# Reading a nanobody interface on thioredoxin, one mutation at a time

The target is thioredoxin from a Deltaproteobacteria bacterium, possibly one domain of a longer protein. Thioredoxins are small proteins that reduce disulfide bonds in other proteins, using a pair of active-site cysteines. The binder is a nanobody of 112 residues.

Target sequence: MAAESLLSASDADFDQKVLSENLPVLLDFWGPMCGPCKALEPVLEKLSAEFKGKVKIVKVNVDESPMTAARYMVRALPTLLLVKEGKVVEQFTGRPTPPALEQFLNKHA

Starting nanobody sequence: EVQLVESGGGLVQAGGSLRLSCVASGITLSDQYMAWYRQPPGNERDWVATIYGDSTNYADSVKGRFTVSRDNAKNTLYLQMNSLEPEDTATYYCWDLPNQIWGQGTLVTVSS

Folding the sequences together gives this model.
């Protein structure tokens, strides 16, 4: 029922919102002018609902978060990172297909 | 090898205009995700404007007054700053996502 907007984090609150999280976190590094990034949003919203309680999806706007982008060595958009306790366990650079992303989340959930 | 060098800063009266330049070497700017940031004295760096391809976006505080653009022939990113206010006083930096590099900055001082 809820078309919940995805959670966001930035340089100011990343540690609080992501590093304190016990669930695996899928980080979506994006930018407002990145068309492929925007195309992923409906897919991520669907997956967020599907994986509620198993994986948390958090968007990171690189305009607001150049330090977080540097921290995780993000150099292209979109970039998706799965982190557990702040450590990267898997990475997609570019736009993964929805089935590949779903399979990847099932593997780590 | 990859460098960004800002220039064009200086002292200007409130209401005035400046155009900042960011000259890149070691990369071609044509489609890169690039941005301008500024750091007011004693404060953190704040995002100002981004360009990616032909698309641009601006912080609310500068929207309508600042314009980001690029000149591919000169491998240069520009920031046109109009209707400057004392609150715009800062060191301005350009930034490049693919290489994760910053320029050295150019100081803009807006006097009242």
């Amino acid at each position: 029922m809820a078309a919940e907007s995805l959670l966001s984090a930035s340089d100011a609150d990343f540690d609080q919102k992501v590093l304190s999280e016990n669930l695996p976190v899928l980080l979506d590094f994006w930018g407002p002018m990145c068309g492929p990034c925007k195309a992923l949003e409906p897919v991520l919203e669907k997956l967020s609902a599907e994986f509620k309680g198993k994986v948390k999806i958090v968007k990171v706007n690189v305009d607001e978060s150049p330090m977080t982008a540097a921290r995780y060595m993000v150099r292209a958009l979109p970039t998706l990172l799965l982190v557990k306790e702040g450590k990267v366990v898997e990475q997609f650079t570019g736009r993964p297909t929805p089935p590949a992303l779903e399979q990847f989340l099932n593997k780590h959930a | 090898e990859v460098q960004l060098v800002e220039s064009g800063g200086g002292l200007v009266q409130a209401g005035g205009s400046l155009r900042l330049s960011c000259v890149a070497s070691g990369i071609t700017l044509s489609d890169q995700y690039m941005a301008w940031y500024r750091q007011p004295p004693g404060n953190e760096r704040d995002w100002v404007a981004t360009i990616y391809g032909d698309s641009t976006n601006y912080a609310d505080s500068v929207k309508g007054r600042f314009t980001v653009s690029r000149d591919n022939a000169k491998n240069t990113l520009y920031l046109q700053m109009n209707s400057l206010e004392p609150e715009d006083t800062a060191t301005y930096y350009c930034w490049d996502l693919p290489n994760q590099i910053w320029g050295q900055g150019t100081l803009v001082t807006v006097s009242s």

Residues are numbered straight along each chain, not by an antibody scheme.

The site lies beside the active-site cysteine C34. Its loops supply G31, P32, M33, V62, D63, V74, R75 and L77; its helices supply P66, A69 and A70. The surface is largely greasy, with one acid (D63) and one base (R75).

In the starting model, Y33 from CDR1 sits at the centre, and CDR2 covers M33 through T50, Y52, S55 and N57. CDR3 reaches R75 and L77 with L97, and V74 and A70 with Q100. Framework residues Y37, W47 and W102 add contacts around D63 and P66.

Every structure here, and every verdict on binding, is computed, not measured. Each round changes the parent, meaning the best design so far, and only a predicted improvement replaces it.

## S55I

Does S55I raise, lower or preserve binding to the target? S55 is a small CDR2 residue resting against the target's M33.

The prediction is that it lowers binding, so the parent stays. I55 still touches M33, but T50 loses its own contact there. Perhaps the bulkier side chain crowds its neighbours.

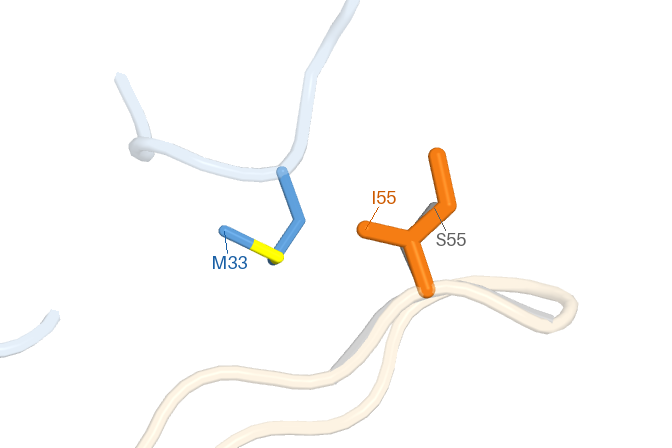
Close-up of S55I, with the old side chain gray, the new one orange and the target's M33 blue. These views use one predicted model apiece and draw its polar contacts as dashes; the text counts only contacts that most of the models share.

## L97I

Would L97I leave the nanobody binding any differently from the parent? L97, in CDR3, lies against the target's R75 and L77.

Yes, much more weakly, by prediction, and the parent is kept. The model finds no dependable placement for the variant, so there are no new contacts to read. Isoleucine is as greasy as leucine and the same size, so the difference in shape probably matters.

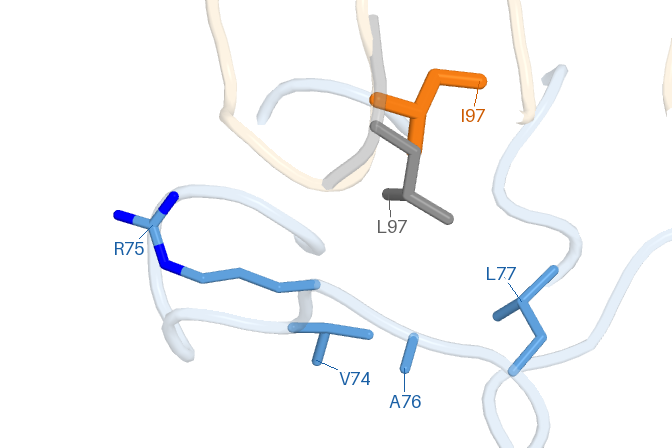
Close-up of L97I, laid onto the parent's pose, with target residues V74, R75, A76 and L77.

## L97P/P98N

Good or bad for binding: L97P/P98N? L97 covers the target's R75 and L77, while the backbone of P98 hydrogen-bonds to R75.

Bad, and by a large margin, in the computed ranking; the parent stands. The complex is not modelled reliably. Proline is smaller than leucine and stiffens the chain, which may cost the L97 contact, but this round cannot separate the two mutations.

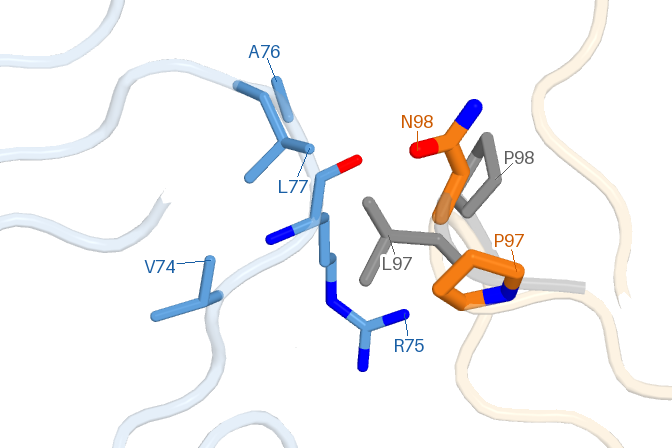
Close-up of L97P/P98N, laid onto the parent's pose, with target residues V74, R75, A76 and L77.

## Y33F

Does Y33F favour binding or disfavour it? Y33 touches the target's G31, M33, V62, D63 and L77, and also hydrogen-bonds to D63. Phenylalanine keeps the ring and drops the hydroxyl.

It strongly disfavours binding, the model predicts, and the parent is unchanged. No trustworthy pose emerges. The likely reason is the lost hydroxyl, which leaves D63 without that hydrogen bond.

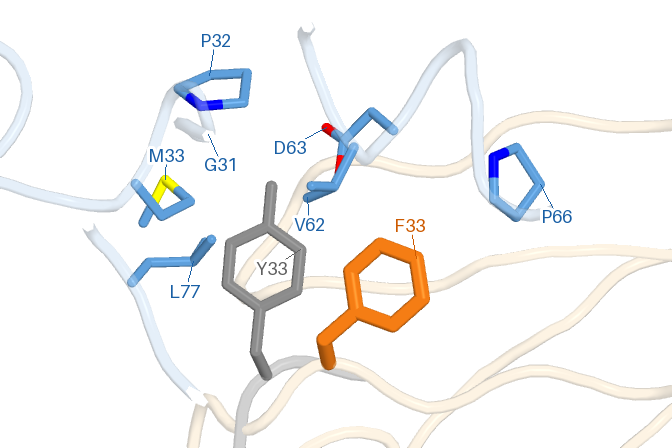
Close-up of Y33F, with target residues G31, P32, M33, V62, D63, P66 and L77.

## T50R/P98K

With a budget only for variants that improve binding, does T50R/P98K qualify? T50, in CDR2, touches the target's M33 and D63 and hydrogen-bonds to D63. P98 offers its backbone to R75.

It doesn't; predicted binding falls sharply, and the parent remains. The variant has no well-defined pose. K98 brings positive charge towards the positive R75, which may hurt, while R50 is far larger than threonine. Either could be to blame.

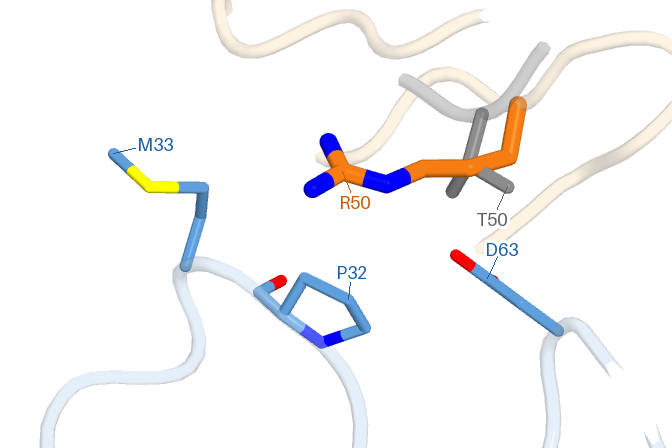
Close-up of T50R, with target residues P32, M33 and D63.

## T56N

Does T56N raise, lower or preserve binding? T56, in CDR2, only grazes the target's M33.

It is predicted to preserve binding, so with nothing gained the parent carries on. N56 grazes M33 just as lightly. Y37 picks up a hydrogen bond to the backbone of V62, yet the ranking hardly moves. Swapping one small polar residue for another at the rim seems to matter little.

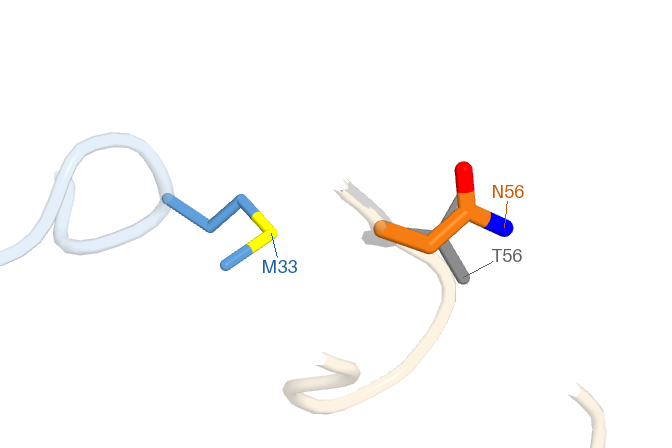
Close-up of T56N, with target residue M33.

## Y52H

Would Y52H make the nanobody bind any differently from the parent? Y52, in CDR2, lays its ring over the target's M33 and C34.

Yes, far more weakly, according to the model, and the parent holds its place. The new complex has no clear pose. Histidine is aromatic too, but smaller and more polar, so it probably covers this greasy patch less well.

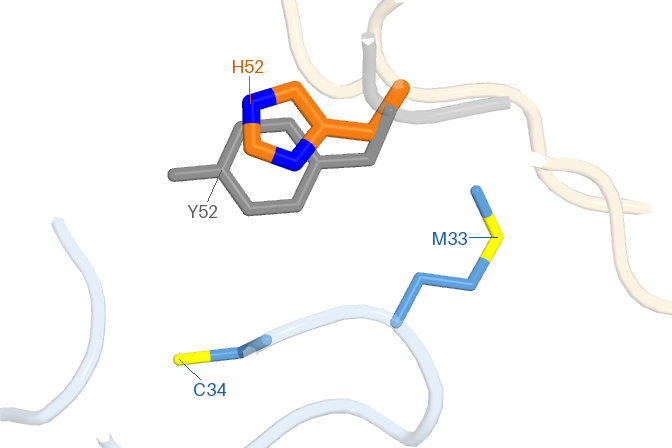
Close-up of Y52H, with target residues M33 and C34.

## Y33L/G53D

Good or bad for binding: Y33L/G53D? Y33 makes the broad central contact and the hydrogen bond to the target's D63. G53, in CDR2, has no lasting contact with the target.

Bad, with a large predicted loss; the parent is retained. The pose is too uncertain to interpret. Leucine is greasy but has neither ring nor hydroxyl, which fits the Y33F result, though G53D may contribute as well.

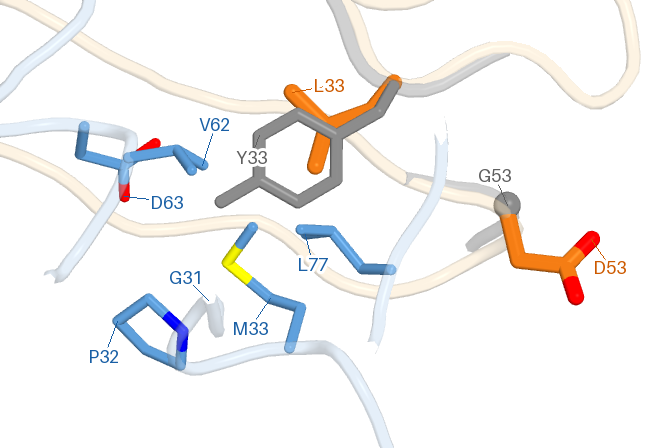
Close-up of Y33L/G53D, laid onto the parent's pose, with target residues G31, P32, M33, V62, D63 and L77.

## S55G/T56L

Does S55G/T56L favour binding or disfavour it? S55 rests on the target's M33, and T56 brushes the same residue.

It strongly favours binding, by prediction, and this double mutant becomes the new parent. G55 and L56 themselves make only slight contact with M33. The gains lie elsewhere: Y37 hydrogen-bonds to the backbone of V62, N57 hydrogen-bonds to D63, and W95 touches V62. The smaller residue at 55 may let CDR2 settle better, but the pair is tested only together, so neither mutation earns the credit alone.

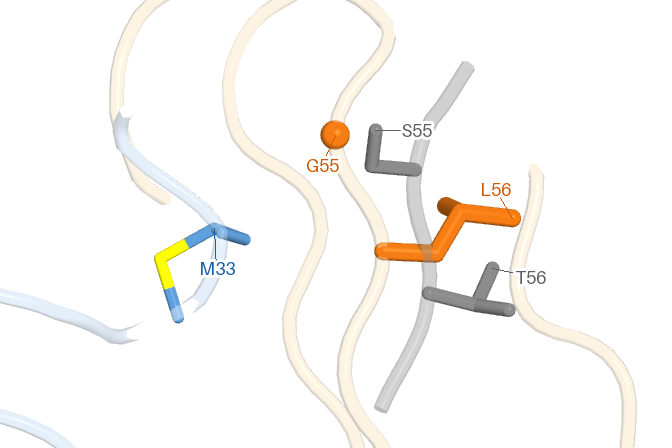
Close-up of S55G/T56L, with target residue M33.

## Y33P/Y52E

With money only for improvements, does Y33P/Y52E qualify? In the new parent, Y33 covers the target's M33, V62 and L77 and hydrogen-bonds to D63. Y52 covers M33, C34 and L77 and hydrogen-bonds to the backbone of L77.

It doesn't; binding is expected to drop steeply, and the parent stays. No pose can be trusted. Both aromatic rings are gone, and E52 puts a charge against a greasy patch. The two effects cannot be split here.

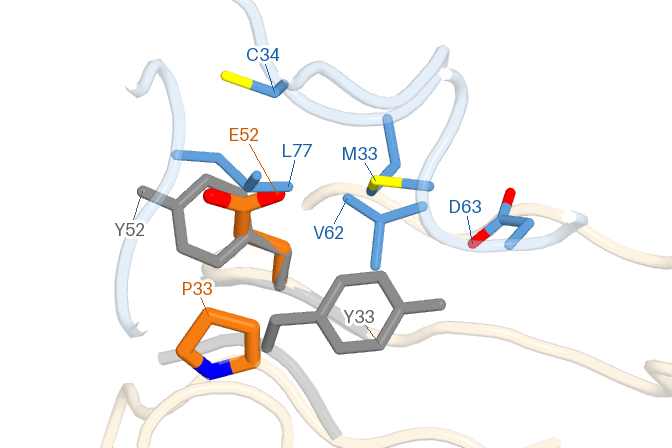
Close-up of Y33P/Y52E, laid onto the parent's pose, with target residues M33, C34, V62, D63 and L77.

## Q32K

Does Q32K raise, lower or preserve binding? Q32, in CDR1, has no lasting contact with the target.

It is predicted to lower binding greatly, so the parent is kept. K32 makes no steady contact either, but Y33 and T50 lose their hold on M33, and N57 loses its hydrogen bond to D63. Repulsion between the new positive charge and R75 is possible, but the contacts do not establish it.

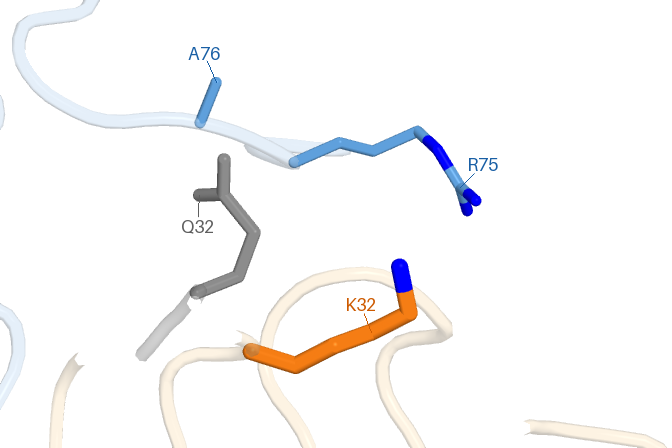
Close-up of Q32K, with target residues R75 and A76.

## Y52R/L56T

Would Y52R/L56T leave binding any different from the parent's? Y52 covers the target's M33, C34 and L77 and hydrogen-bonds to the backbone of L77. L56 grazes M33, and L56T restores the starting residue.

Yes, much weaker, in the model's estimate, and the parent survives. R52 keeps only M33. N57 loses its bond to D63, W95 its contact with V62 and L97 its contact with V74, while T50, N99 and Q100 gain contacts that do not make up for this. A charged, non-aromatic side chain probably suits the greasy patch poorly, though L56T may share the blame.

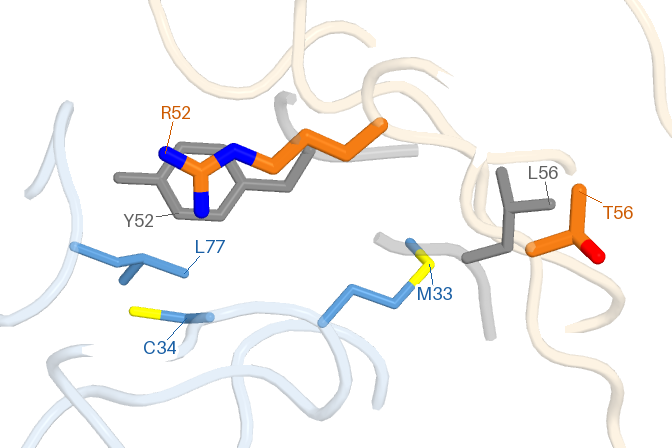
Close-up of Y52R/L56T, with target residues M33, C34 and L77.

## P98N

Good or bad for binding: P98N? P98 reaches the target's R75 through its backbone alone.

Good, the model predicts, by a clear margin, and P98N joins the parent. The side chain of N98 now hydrogen-bonds to the backbone of R75. Some contacts disappear: Y52 with C34, N57 with D63, and L97 with R75. A polar side chain that can hydrogen-bond probably offsets them. Since P98N helps here, L97P is the likelier culprit in the earlier L97P/P98N round, although the parent was different then.

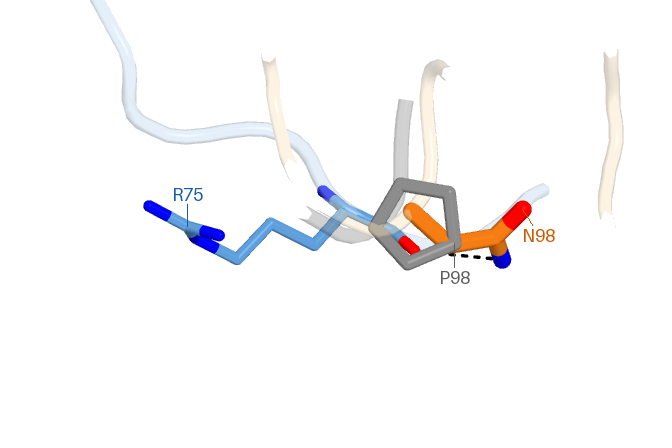
Close-up of P98N, with target residue R75.

## Y33T

Does Y33T favour binding or disfavour it? Y33 still touches the target's M33, V62, D63 and L77 and hydrogen-bonds to D63. Threonine keeps a hydroxyl but loses the ring.

It heavily disfavours binding, by prediction, and the parent is unaltered. The variant's pose is unreliable. Beside Y33F, this suggests that position 33 needs ring and hydroxyl together.

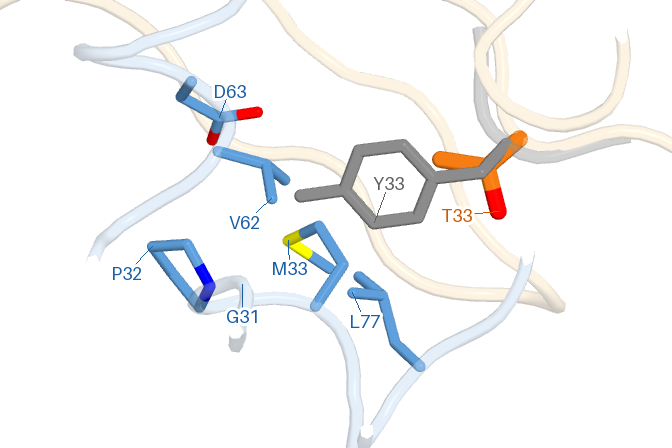
Close-up of Y33T, laid onto the parent's pose, with target residues G31, P32, M33, V62, D63 and L77.

## N99E

If only improvements get funded, does N99E qualify? N99, in CDR3, just grazes the target's R75.

It doesn't; predicted binding is flat, and the parent goes on as before. E99 does form a salt bridge with R75, as opposite charges should. The contacts don't show why this brings no gain; a salt bridge at a water-exposed edge often adds little.

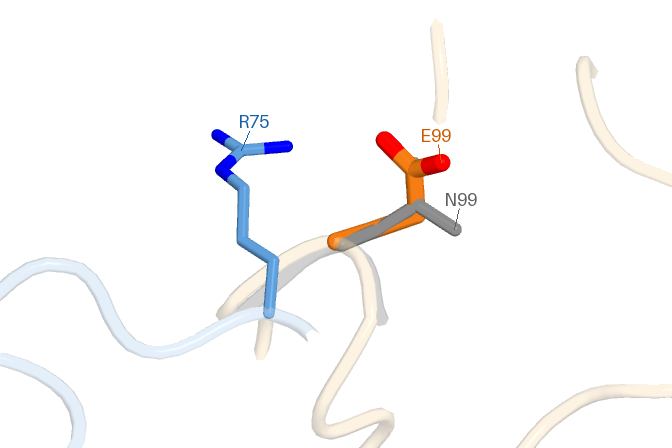
Close-up of N99E, with target residue R75.

## L97D/N99Q

Does L97D/N99Q raise, lower or preserve binding? L97 now rests on the target's L77, and N99 skims R75.

It is predicted to lower binding severely, leaving the parent in place. The model offers no firm pose. A charged aspartate is a poor partner for greasy L77, which is the likelier problem, but N99Q is not tested alone.

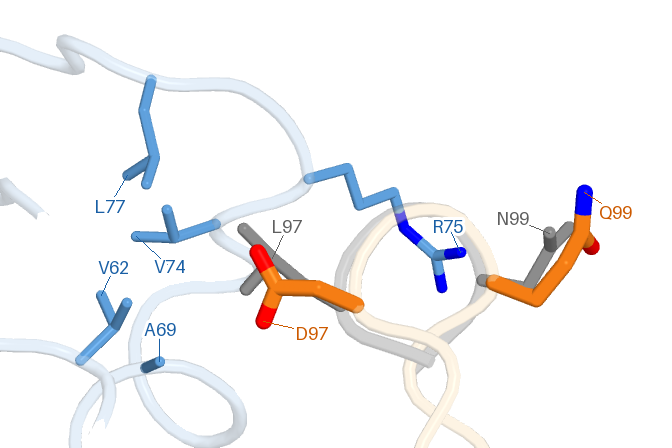
Close-up of L97D/N99Q, laid onto the parent's pose, with target residues V62, A69, V74, R75 and L77.

## L97G

Would L97G change binding relative to the parent? It removes the whole side chain that L97 rests on the target's L77.

Yes, for much weaker binding, the model predicts, and the parent is not replaced. Again the pose is unsettled. Glycine has no side chain to cover L77, and it also makes the loop more flexible.

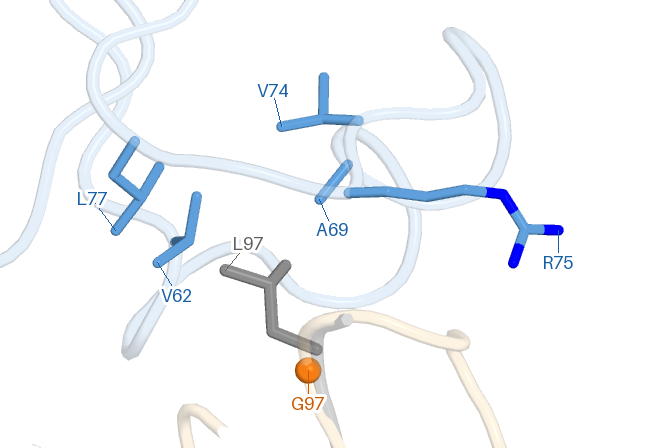
Close-up of L97G, laid onto the parent's pose, with target residues V62, A69, V74, R75 and L77.

## The best design

The best design overall is the starting nanobody with S55G/T56L and P98N, predicted to bind far more strongly than the start.

Final nanobody sequence: EVQLVESGGGLVQAGGSLRLSCVASGITLSDQYMAWYRQPPGNERDWVATIYGDGLNYADSVKGRFTVSRDNAKNTLYLQMNSLEPEDTATYYCWDLNNQIWGQGTLVTVSS

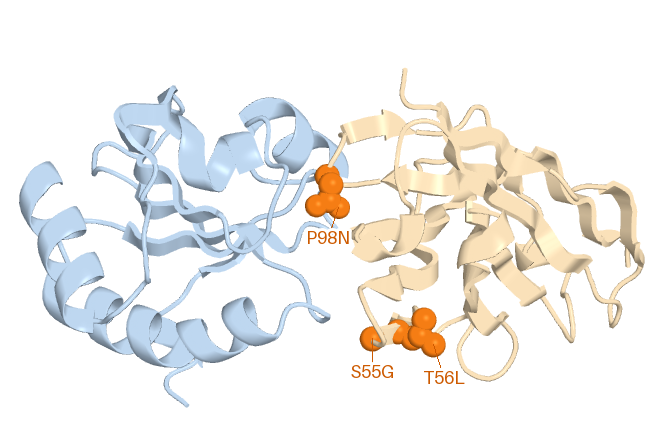
The whole final complex, with the target pale blue, the binder pale orange and the side chains that differ from the start shown as orange spheres.

## What this target wants from a binder

The predictions favor a tyrosine at binder position 33, where the ring covers M33, V62 and L77 and the hydroxyl serves D63. Removing either part alone is predicted to be very costly. They also favor a tyrosine at 52, over M33: histidine fails by itself, and arginine and glutamate fail in company with other mutations.

Position 97 wants leucine specifically, against L77. Isoleucine and glycine each fail alone, and proline and aspartate fail in pairs.

At 98, asparagine is favored for its side-chain bond to the backbone of R75. Lysine there is unproven, since it appears only alongside T50R. At 55, avoid bulky isoleucine; glycine does well, but only together with leucine at 56. Position 56 tolerates asparagine in place of threonine, and 99 tolerates glutamate without reward.

Avoid adding lysine at 32, even though that residue has no steady contact of its own. Y37, W47, W95, Q100 and W102 also line the modelled interface, but no round changes them, so their importance remains untested.